# Nanobody variants against L-fucose mutarotase

The surface of L-fucose mutarotase covered by this nanobody consisted mostly of loops. One was rich in proline, another presented isoleucine and tyrosine side chains, and helices contributed a serine, an arginine and a further tyrosine.

Target sequence: MLKQRLIHPDILEALAAAGHGSKILITDGNYPASTRLGDNAGLVYLNLAPGMLSVTDVLKVILTAIPVEEAAVMEPETGPEPSIFNEFRALLPDVPLQAYNRFEFYEEASGPDTCLQIVTGEQRIYANLLLTIGVVA

Starting nanobody: DVQLVESGGGLVQAGGSLRLSCAASGFTSSRFDSYWGRQAPGKGREWVSGIEWYDDSTYYADSVKGRFTISRDNAKNTLYLQMNNLKPEDTALYYCARRPQDPDESDYWGQGTQVTVSS

A model of the two together, with the target as the first chain:
């Protein structure tokens, strides 16, 4: 076992091959993962059971391995902002959240720069997060 | 047929209280995020409060924090908004909505109940 927080072999492989501007998608349980996958993206399923791993559980581990320069969320058409967005801001205090509508988010998340898509069993609604890898100083 | 029906609105003096109810019928699941919105005459729509289905996380607009309390009774399939210390600027049509788990599905809306706060 590695002496670090992130030990998942397929996630490690994808991140090791990624670079500045590469994108990582972490999805909730209802995201259309297999049909909205970008051409260059690896697909990793962590959704063994509903609610076992949250998007924020995965995000905490990913943040130990990469610098993040951009973050994007899927905003609902109506209603107040999902409460999960405040948890994202707490974990990414120096990175503002870019909000996309549902179809814009699918387009951005399935683009050629997305190298990894991680599926969770997250049960909160609109809990999808698209990260852009920054530069290691 | 799914329906959301608001009740409990009316005319109230400033400083008073009202309790709004939103009765839901025809829904086969309780897995909805639920909200109260309002629209004052000649103004845009404002989301006032919400409660999320999974963990009961609540939201309040800054203008109502400390005065309004959202709650729900899953057994009665009813959403509530307790409104205390009402102000003239709270005058609006208040409506409830449900956000489905499927982002391709449109939100469900009630018709609204009028709240009028006199000075």
């Amino acid at each position: 076992m590695l002496k670090q927080r992130l030990i998942h072999p397929d996630i490690l492989e994808a991140l090791a091959a990624a670079g500045h501007g590469s994108k990582i998608l972490i999805t909730d349980g209802n995201y259309p993962a297999s049909t909205r996958l970008g051409d260059n993206a690896g697909l990793v399923y962590l959704n063994l059971a509903p609610g076992m791993l949250s998007v924020t559980d995965v995000l905490k581990v990913i943040l130990t391995a990469i610098p993040v320069e951009e973050a994007a969320v899927m905003e609902p058409e109506t209603g107040p902002e999902p409460s999960i967005f405040n948890e994202f801001r707490a974990l990414l205090p120096d990175v503002p959240l870019q909000a996309y509508n549902r179809f814009e988010f699918y387009e951005e998340a399935s683009g050629p720069d997305t190298c990894l898509q991680i599926v969770t069993g997250e049960q909160r609604i609109y809990a999808n997060l698209l990260l852009t890898i920054g530069v290691v100083a | 047929d799914v329906q959301l029906v608001e009740s409990g609105g009316g005319l109230v003096q400033a400083g008073g209280s009202l309790r709004l109810s939103c009765a839901a019928s025809g829904f086969t699941s309780s897995r909805f995020d639920s909200y109260w919105g309002r629209q004052a005459p000649g103004k845009g729509r404002e989301w006032v409060s919400g409660i999320e289905w999974y963990d009961d996380s609540t939201y309040y607009a800054d203008s109502v924090k400390g005065r309004f309390t959202i709650s729900r009774d899953n057994a009665k399939n009813t959403l509530y908004l307790q409104m205390n210390n009402l102000k003239p600027e709270d005058t609006a049509l208040y409506y409830c909505a449900r956000r489905p788990q499927d982002p391709d599905e449109s939100d469900y809306w009630g018709q609204g109940t009028q709240v009028t706060v006199s000075s």

Binding was never measured, and every structure and outcome here is a computed prediction. Numbering runs sequentially along each chain, without an antibody scheme. Each mutant was made from the running best, initially the starting nanobody, and compared with it.

## CDR3 and accompanying loop positions

With D104E, the binder was predicted to grip the target better. In CDR3, D104 had formed a salt bridge with target R102. Glutamate kept the bridge and also lay against the arginine, probably thanks to its extra methylene. This mutant became the running best.

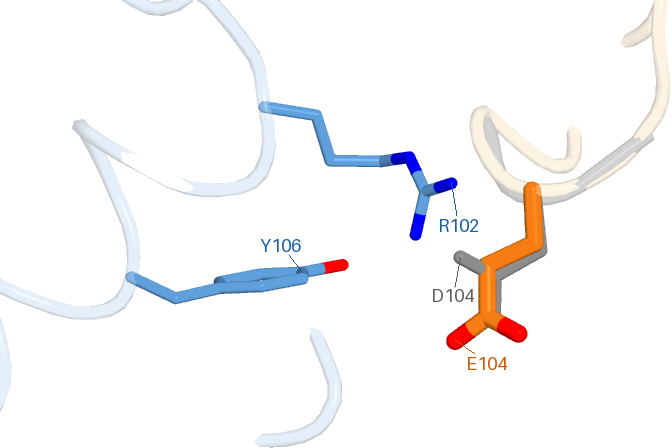
D104E beside target R102 and Y106, with the old side chain in gray, the new one in orange and target residues in blue. Only one of the repeated predictions is pictured each time, with dashes for its possible hydrogen bonds; a bond that most other predictions lack is treated as absent in the text.

The change was R31A+E52D+E104D+E105A, and the modelled hold on the target was far looser. No reliable binding pose emerged. Binder R31 and E105 had made little or no contact, whereas E52 had hydrogen-bonded to target S83 and E104 had paired with target R102. Shortening those two acids may have mattered, but the effects could not be separated.

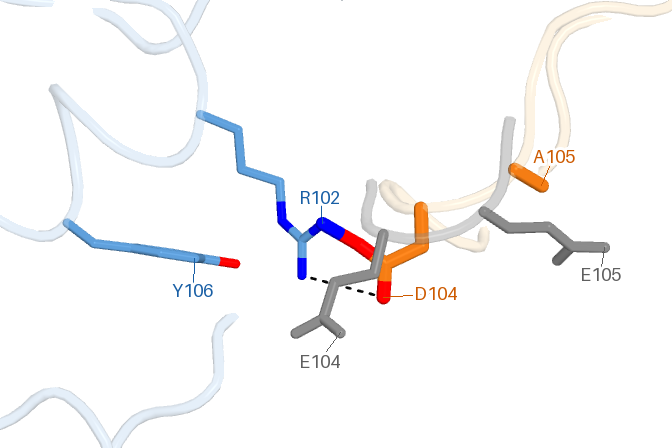
E104D+E105A near target R102 and Y106.

The predicted grip of the Q101P mutant tightened. Like the glutamine before it, this CDR3 proline rested against target I125, and its backbone gained a hydrogen bond to target N30. Proline restricts backbone motion, so it may have steadied the loop in a suitable shape. The running best now carried Q101P+D104E.

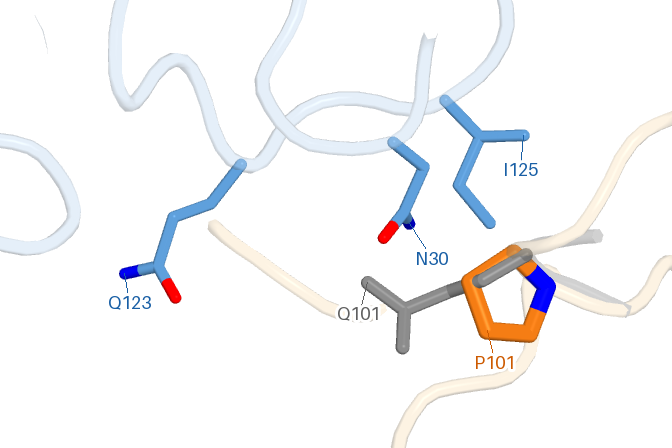
Q101P with target N30, Q123 and I125.

## Aromatic and polar contacts around the target's loops

Y54N registered as a large predicted regression from the running best. The CDR2 tyrosine had lain across target Q123 and R124, while asparagine reached only R124. The small amide apparently could not replace the ring's broad surface.

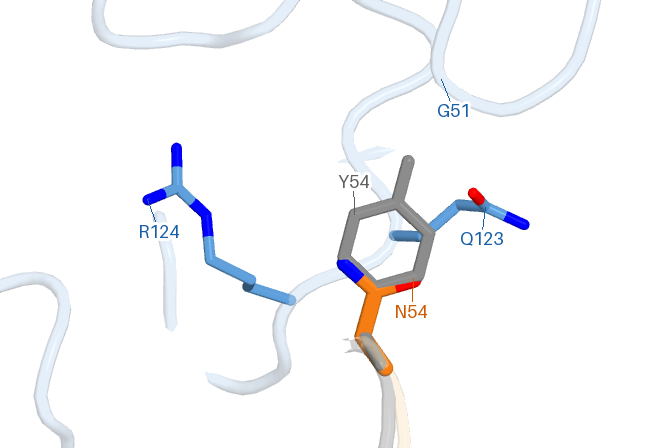
Y54N with target G51, Q123 and R124.

When Y35R was applied, computed binding went down sharply. In CDR1, Y35 had hydrogen-bonded to target T78 and nestled against G79 and P80. The mutant could not be placed with confidence. A flexible, charged arginine was plausibly a poor match for a glycine and proline surface that suited a flat ring.

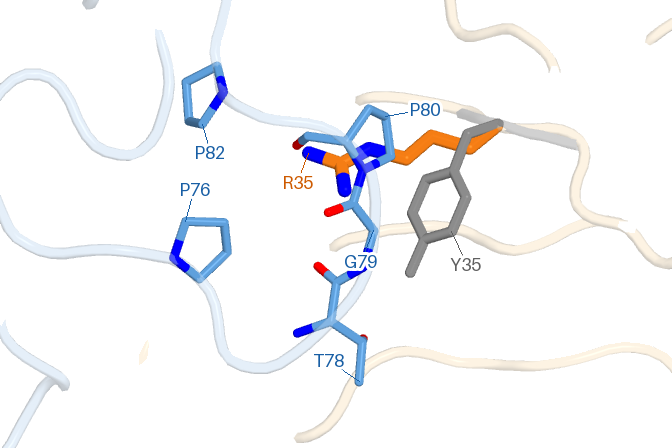
Y35R laid onto the earlier design's pose, near target T78, G79 and P80.

With Y35L+E52L+R99E+P103L, the binder was predicted to grip far worse, and its position became uncertain. The substitutions removed the groups through which binder Y35, E52 and R99 had hydrogen-bonded to target T78, P80 and S83. They also reversed the charge at 99 and replaced a proline seated against target M74, R102 and Y126. No single substitution could be blamed.

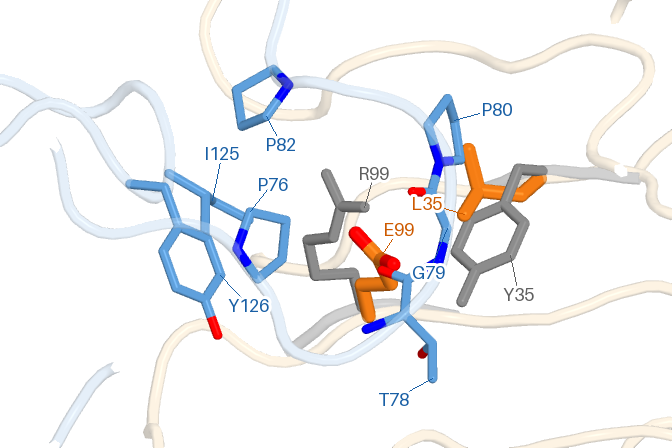
Y35L+R99E laid onto the earlier design's pose, near target P76, T78, P80 and Y126.

The substitution was W53P, and the expected hold was much looser. The CDR2 tryptophan had covered target Q123 and I125 and hydrogen-bonded to the Q123 backbone. Proline has neither that surface nor a hydrogen-bond donor, and may also have distorted the loop. No dependable pose was found.

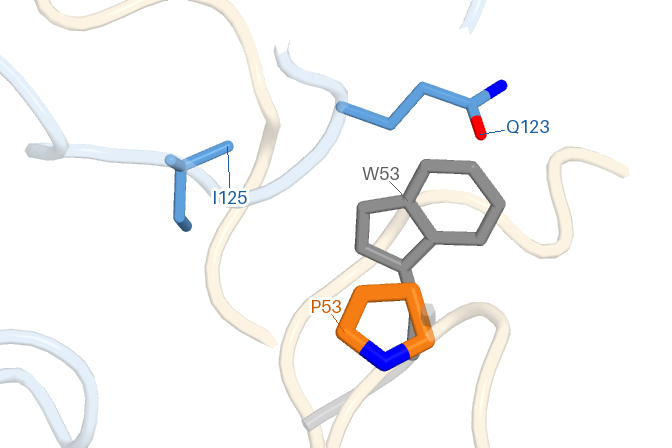
W53P beside target Q123 and I125.

The modelled grip of the R31S+E52D+P101Q+E104D mutant loosened greatly, leaving no trustworthy complex. It undid both earlier gains, shortened the acid bonded to target S83 and replaced an arginine that had only grazed the target. E52D+E104D had now appeared in two large losses, though always alongside other substitutions.

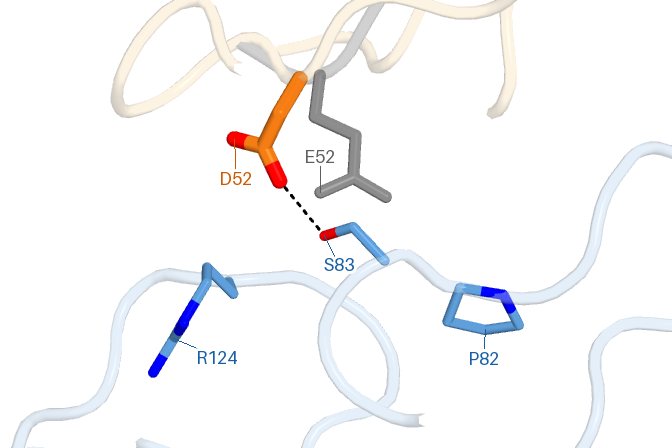
E52D with target P82, S83 and R124.

R99Q came in as a steep predicted regression from the running best. The CDR3 arginine had hydrogen-bonded to the backbone of target T78 and P80 while contacting P76, I125 and Y126. Glutamine retained only the T78 bond and the Y126 contact. Arginine's length and multiple donors probably let it engage both target loops more fully.

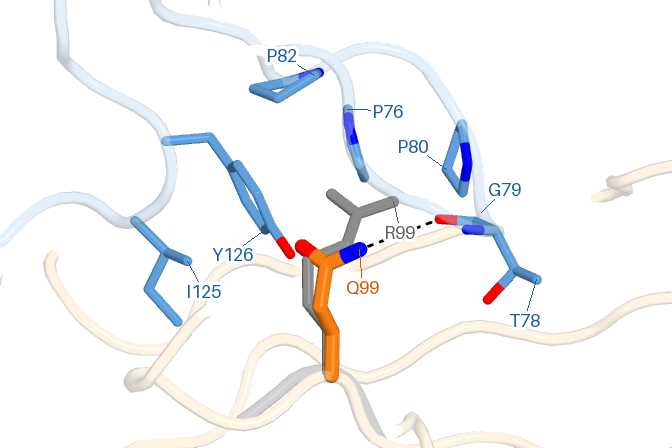
R99Q among target P76, T78, P80, I125 and Y126.

When E52T was introduced, predicted binding fell a long way. In CDR2, E52 had hydrogen-bonded to both the backbone and side chain of target S83. Threonine scarcely reached that serine, and binder W47 lost contact with target T78. This single substitution suggested that the site needed glutamate's reach, its carboxylate, or both.

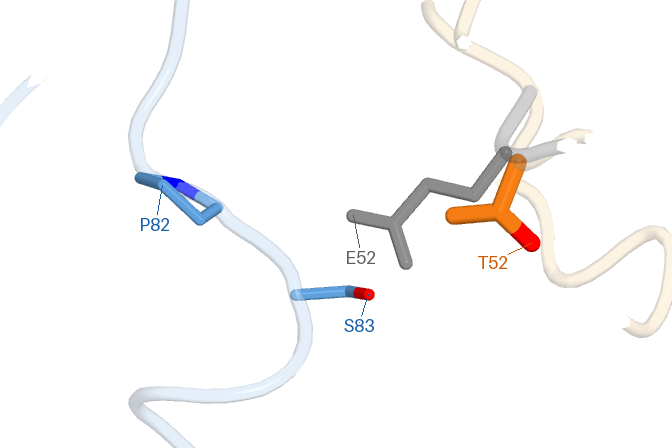
E52T beside target P82 and S83.

With W53S+R99K+P101Y+D102S, the binder was expected to grip much worse, and no pose was convincing. Binder D102 had lacked a steady contact, but W53, R99 and P101 had all met target I125. Disturbing them together was a likely cause, so lysine at 99 could not be judged alone.

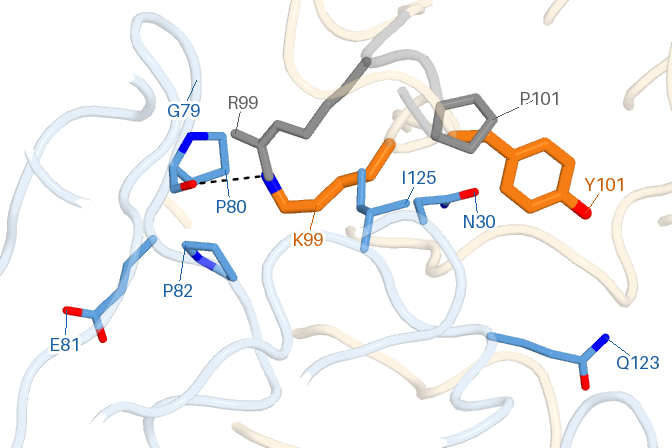
R99K+P101Y with target N30, P80, Q123 and I125.

## The interface rim and the target's R102 and Y106

The change was S30D+F32L+S57T+E104D, and the computed hold was looser. Binder position 30 still made no steady contact, L32 brushed target I125, and T57 skimmed target S83 as serine had. In the running best, E104 now only leaned on target R102. Aspartate restored the salt bridge and both touched and hydrogen-bonded to target Y106, while binder P103 lost its packing against R102. These contacts did not readily explain the decline.

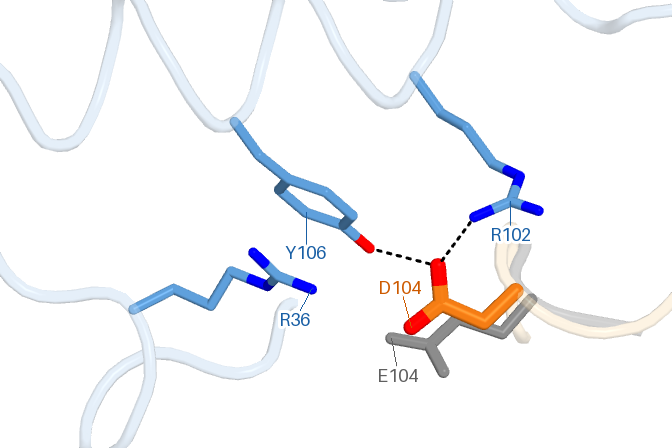
E104D with target R36, R102 and Y106.

The predicted grip of the S57V+Y59N+E104D+D107Q mutant tightened, making it the running best. In CDR2, V57 settled against target S83, while N59 gave up most of the tyrosine's contact with target P80. In CDR3, Q107 preserved a hydrogen bond to target T78, and D104 again engaged target R102 and Y106. Binder W47 and P103 lost packing against target T78 and R102, respectively. Since D104 had behaved identically in the preceding mutant, the other substitutions probably made the difference, perhaps through valine's closer fit, although none was isolated.

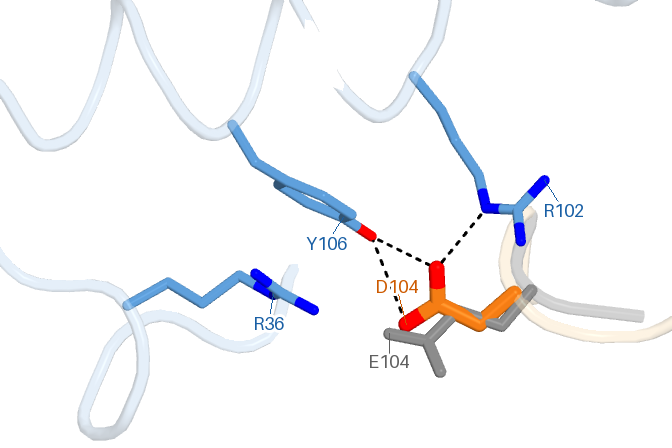
E104D in this mutant, near target R36, R102 and Y106.

## The patch around the target's I125, Y126 and M74

D33G marked a large predicted regression from the running best. The CDR1 aspartate had rested on target I125, and the mutant had no reliable placement. Glycine removed the side chain and may also have made the loop too flexible.

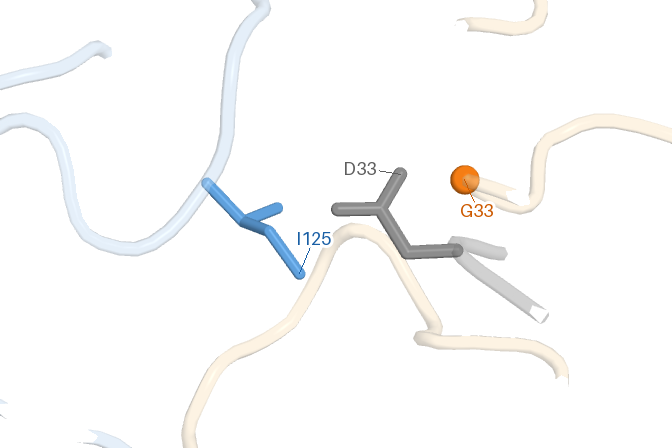
D33G beside target I125.

When P103I was applied, modelled binding dropped steeply. The CDR3 proline had sat against target M74 and Y126. Isoleucine kept M74, reached target R102 and Y106 and formed a backbone hydrogen bond to R102, but lost Y126. Elsewhere, binder Y35 gained packing with target T78, while binder V57, R99 and D104 lost theirs with target S83, I125 and Y106, respectively. The bulkier residue seemed to unsettle the wider fit.

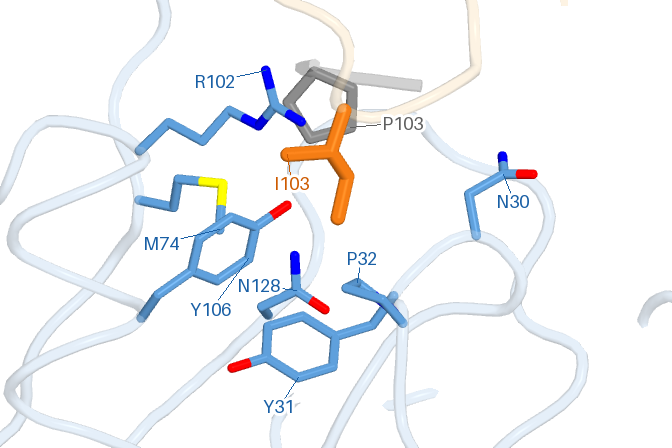
P103I among target residues including M74, R102 and Y106.

With P103Q, the binder was predicted to grip far worse. Glutamine made only a backbone hydrogen bond to target R102, leaving M74 and Y126. Binder R99 and D104 again lost packing against target I125 and Y106. The losses shared by both replacements suggested that proline shaped CDR3 for its neighbors as well as fitting against target Y126.

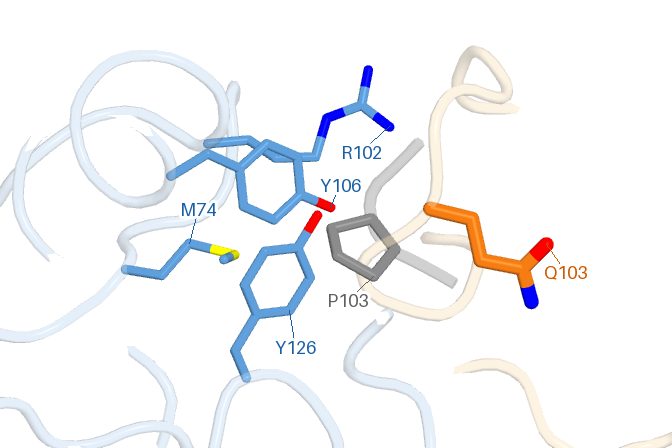
P103Q with target M74, R102, Y106 and Y126.

## The whole interface

The overall best design carried S57V+Y59N+Q101P+D107Q, with position 104 back at its starting aspartate. It ranked far above the start in predicted binding, and its interface was modelled with confidence.

Final nanobody: DVQLVESGGGLVQAGGSLRLSCAASGFTSSRFDSYWGRQAPGKGREWVSGIEWYDDVTNYADSVKGRFTISRDNAKNTLYLQMNNLKPEDTALYYCARRPPDPDESQYWGQGTQVTVSS

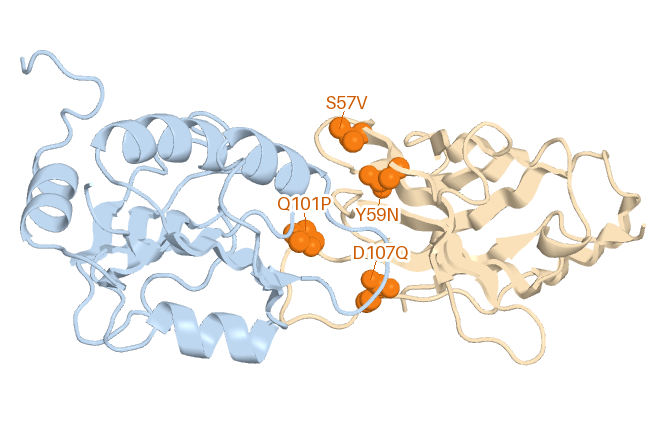
The final complex, with the target in pale blue, the binder in pale orange and side chains that differ from the start as orange spheres.

The predictions favored a binder that engaged two target loops at once. Binder Y35 offered a ring and hydroxyl to target T78–P80, a stretch also touched by the untested framework residues W47 and W109. The binder's aromatic W53 and Y54 covered target Q123–I125, supported by D33, and its long R99 spanned both loops. Glutamate at binder position 52 suited target S83, and prolines at 101 and 103 suited target I125, Y126 and M74.

There appeared to be more freedom at binder positions 57, 59 and 107, where valine, asparagine and glutamine were favored as part of a set. Either acid at 104 could pair with target R102. The predictions argued against shrinking the CDR2 aromatics at 53 and 54, shortening E52 or R99, putting arginine at 35 or glycine at 33, and replacing P103 with a larger side chain.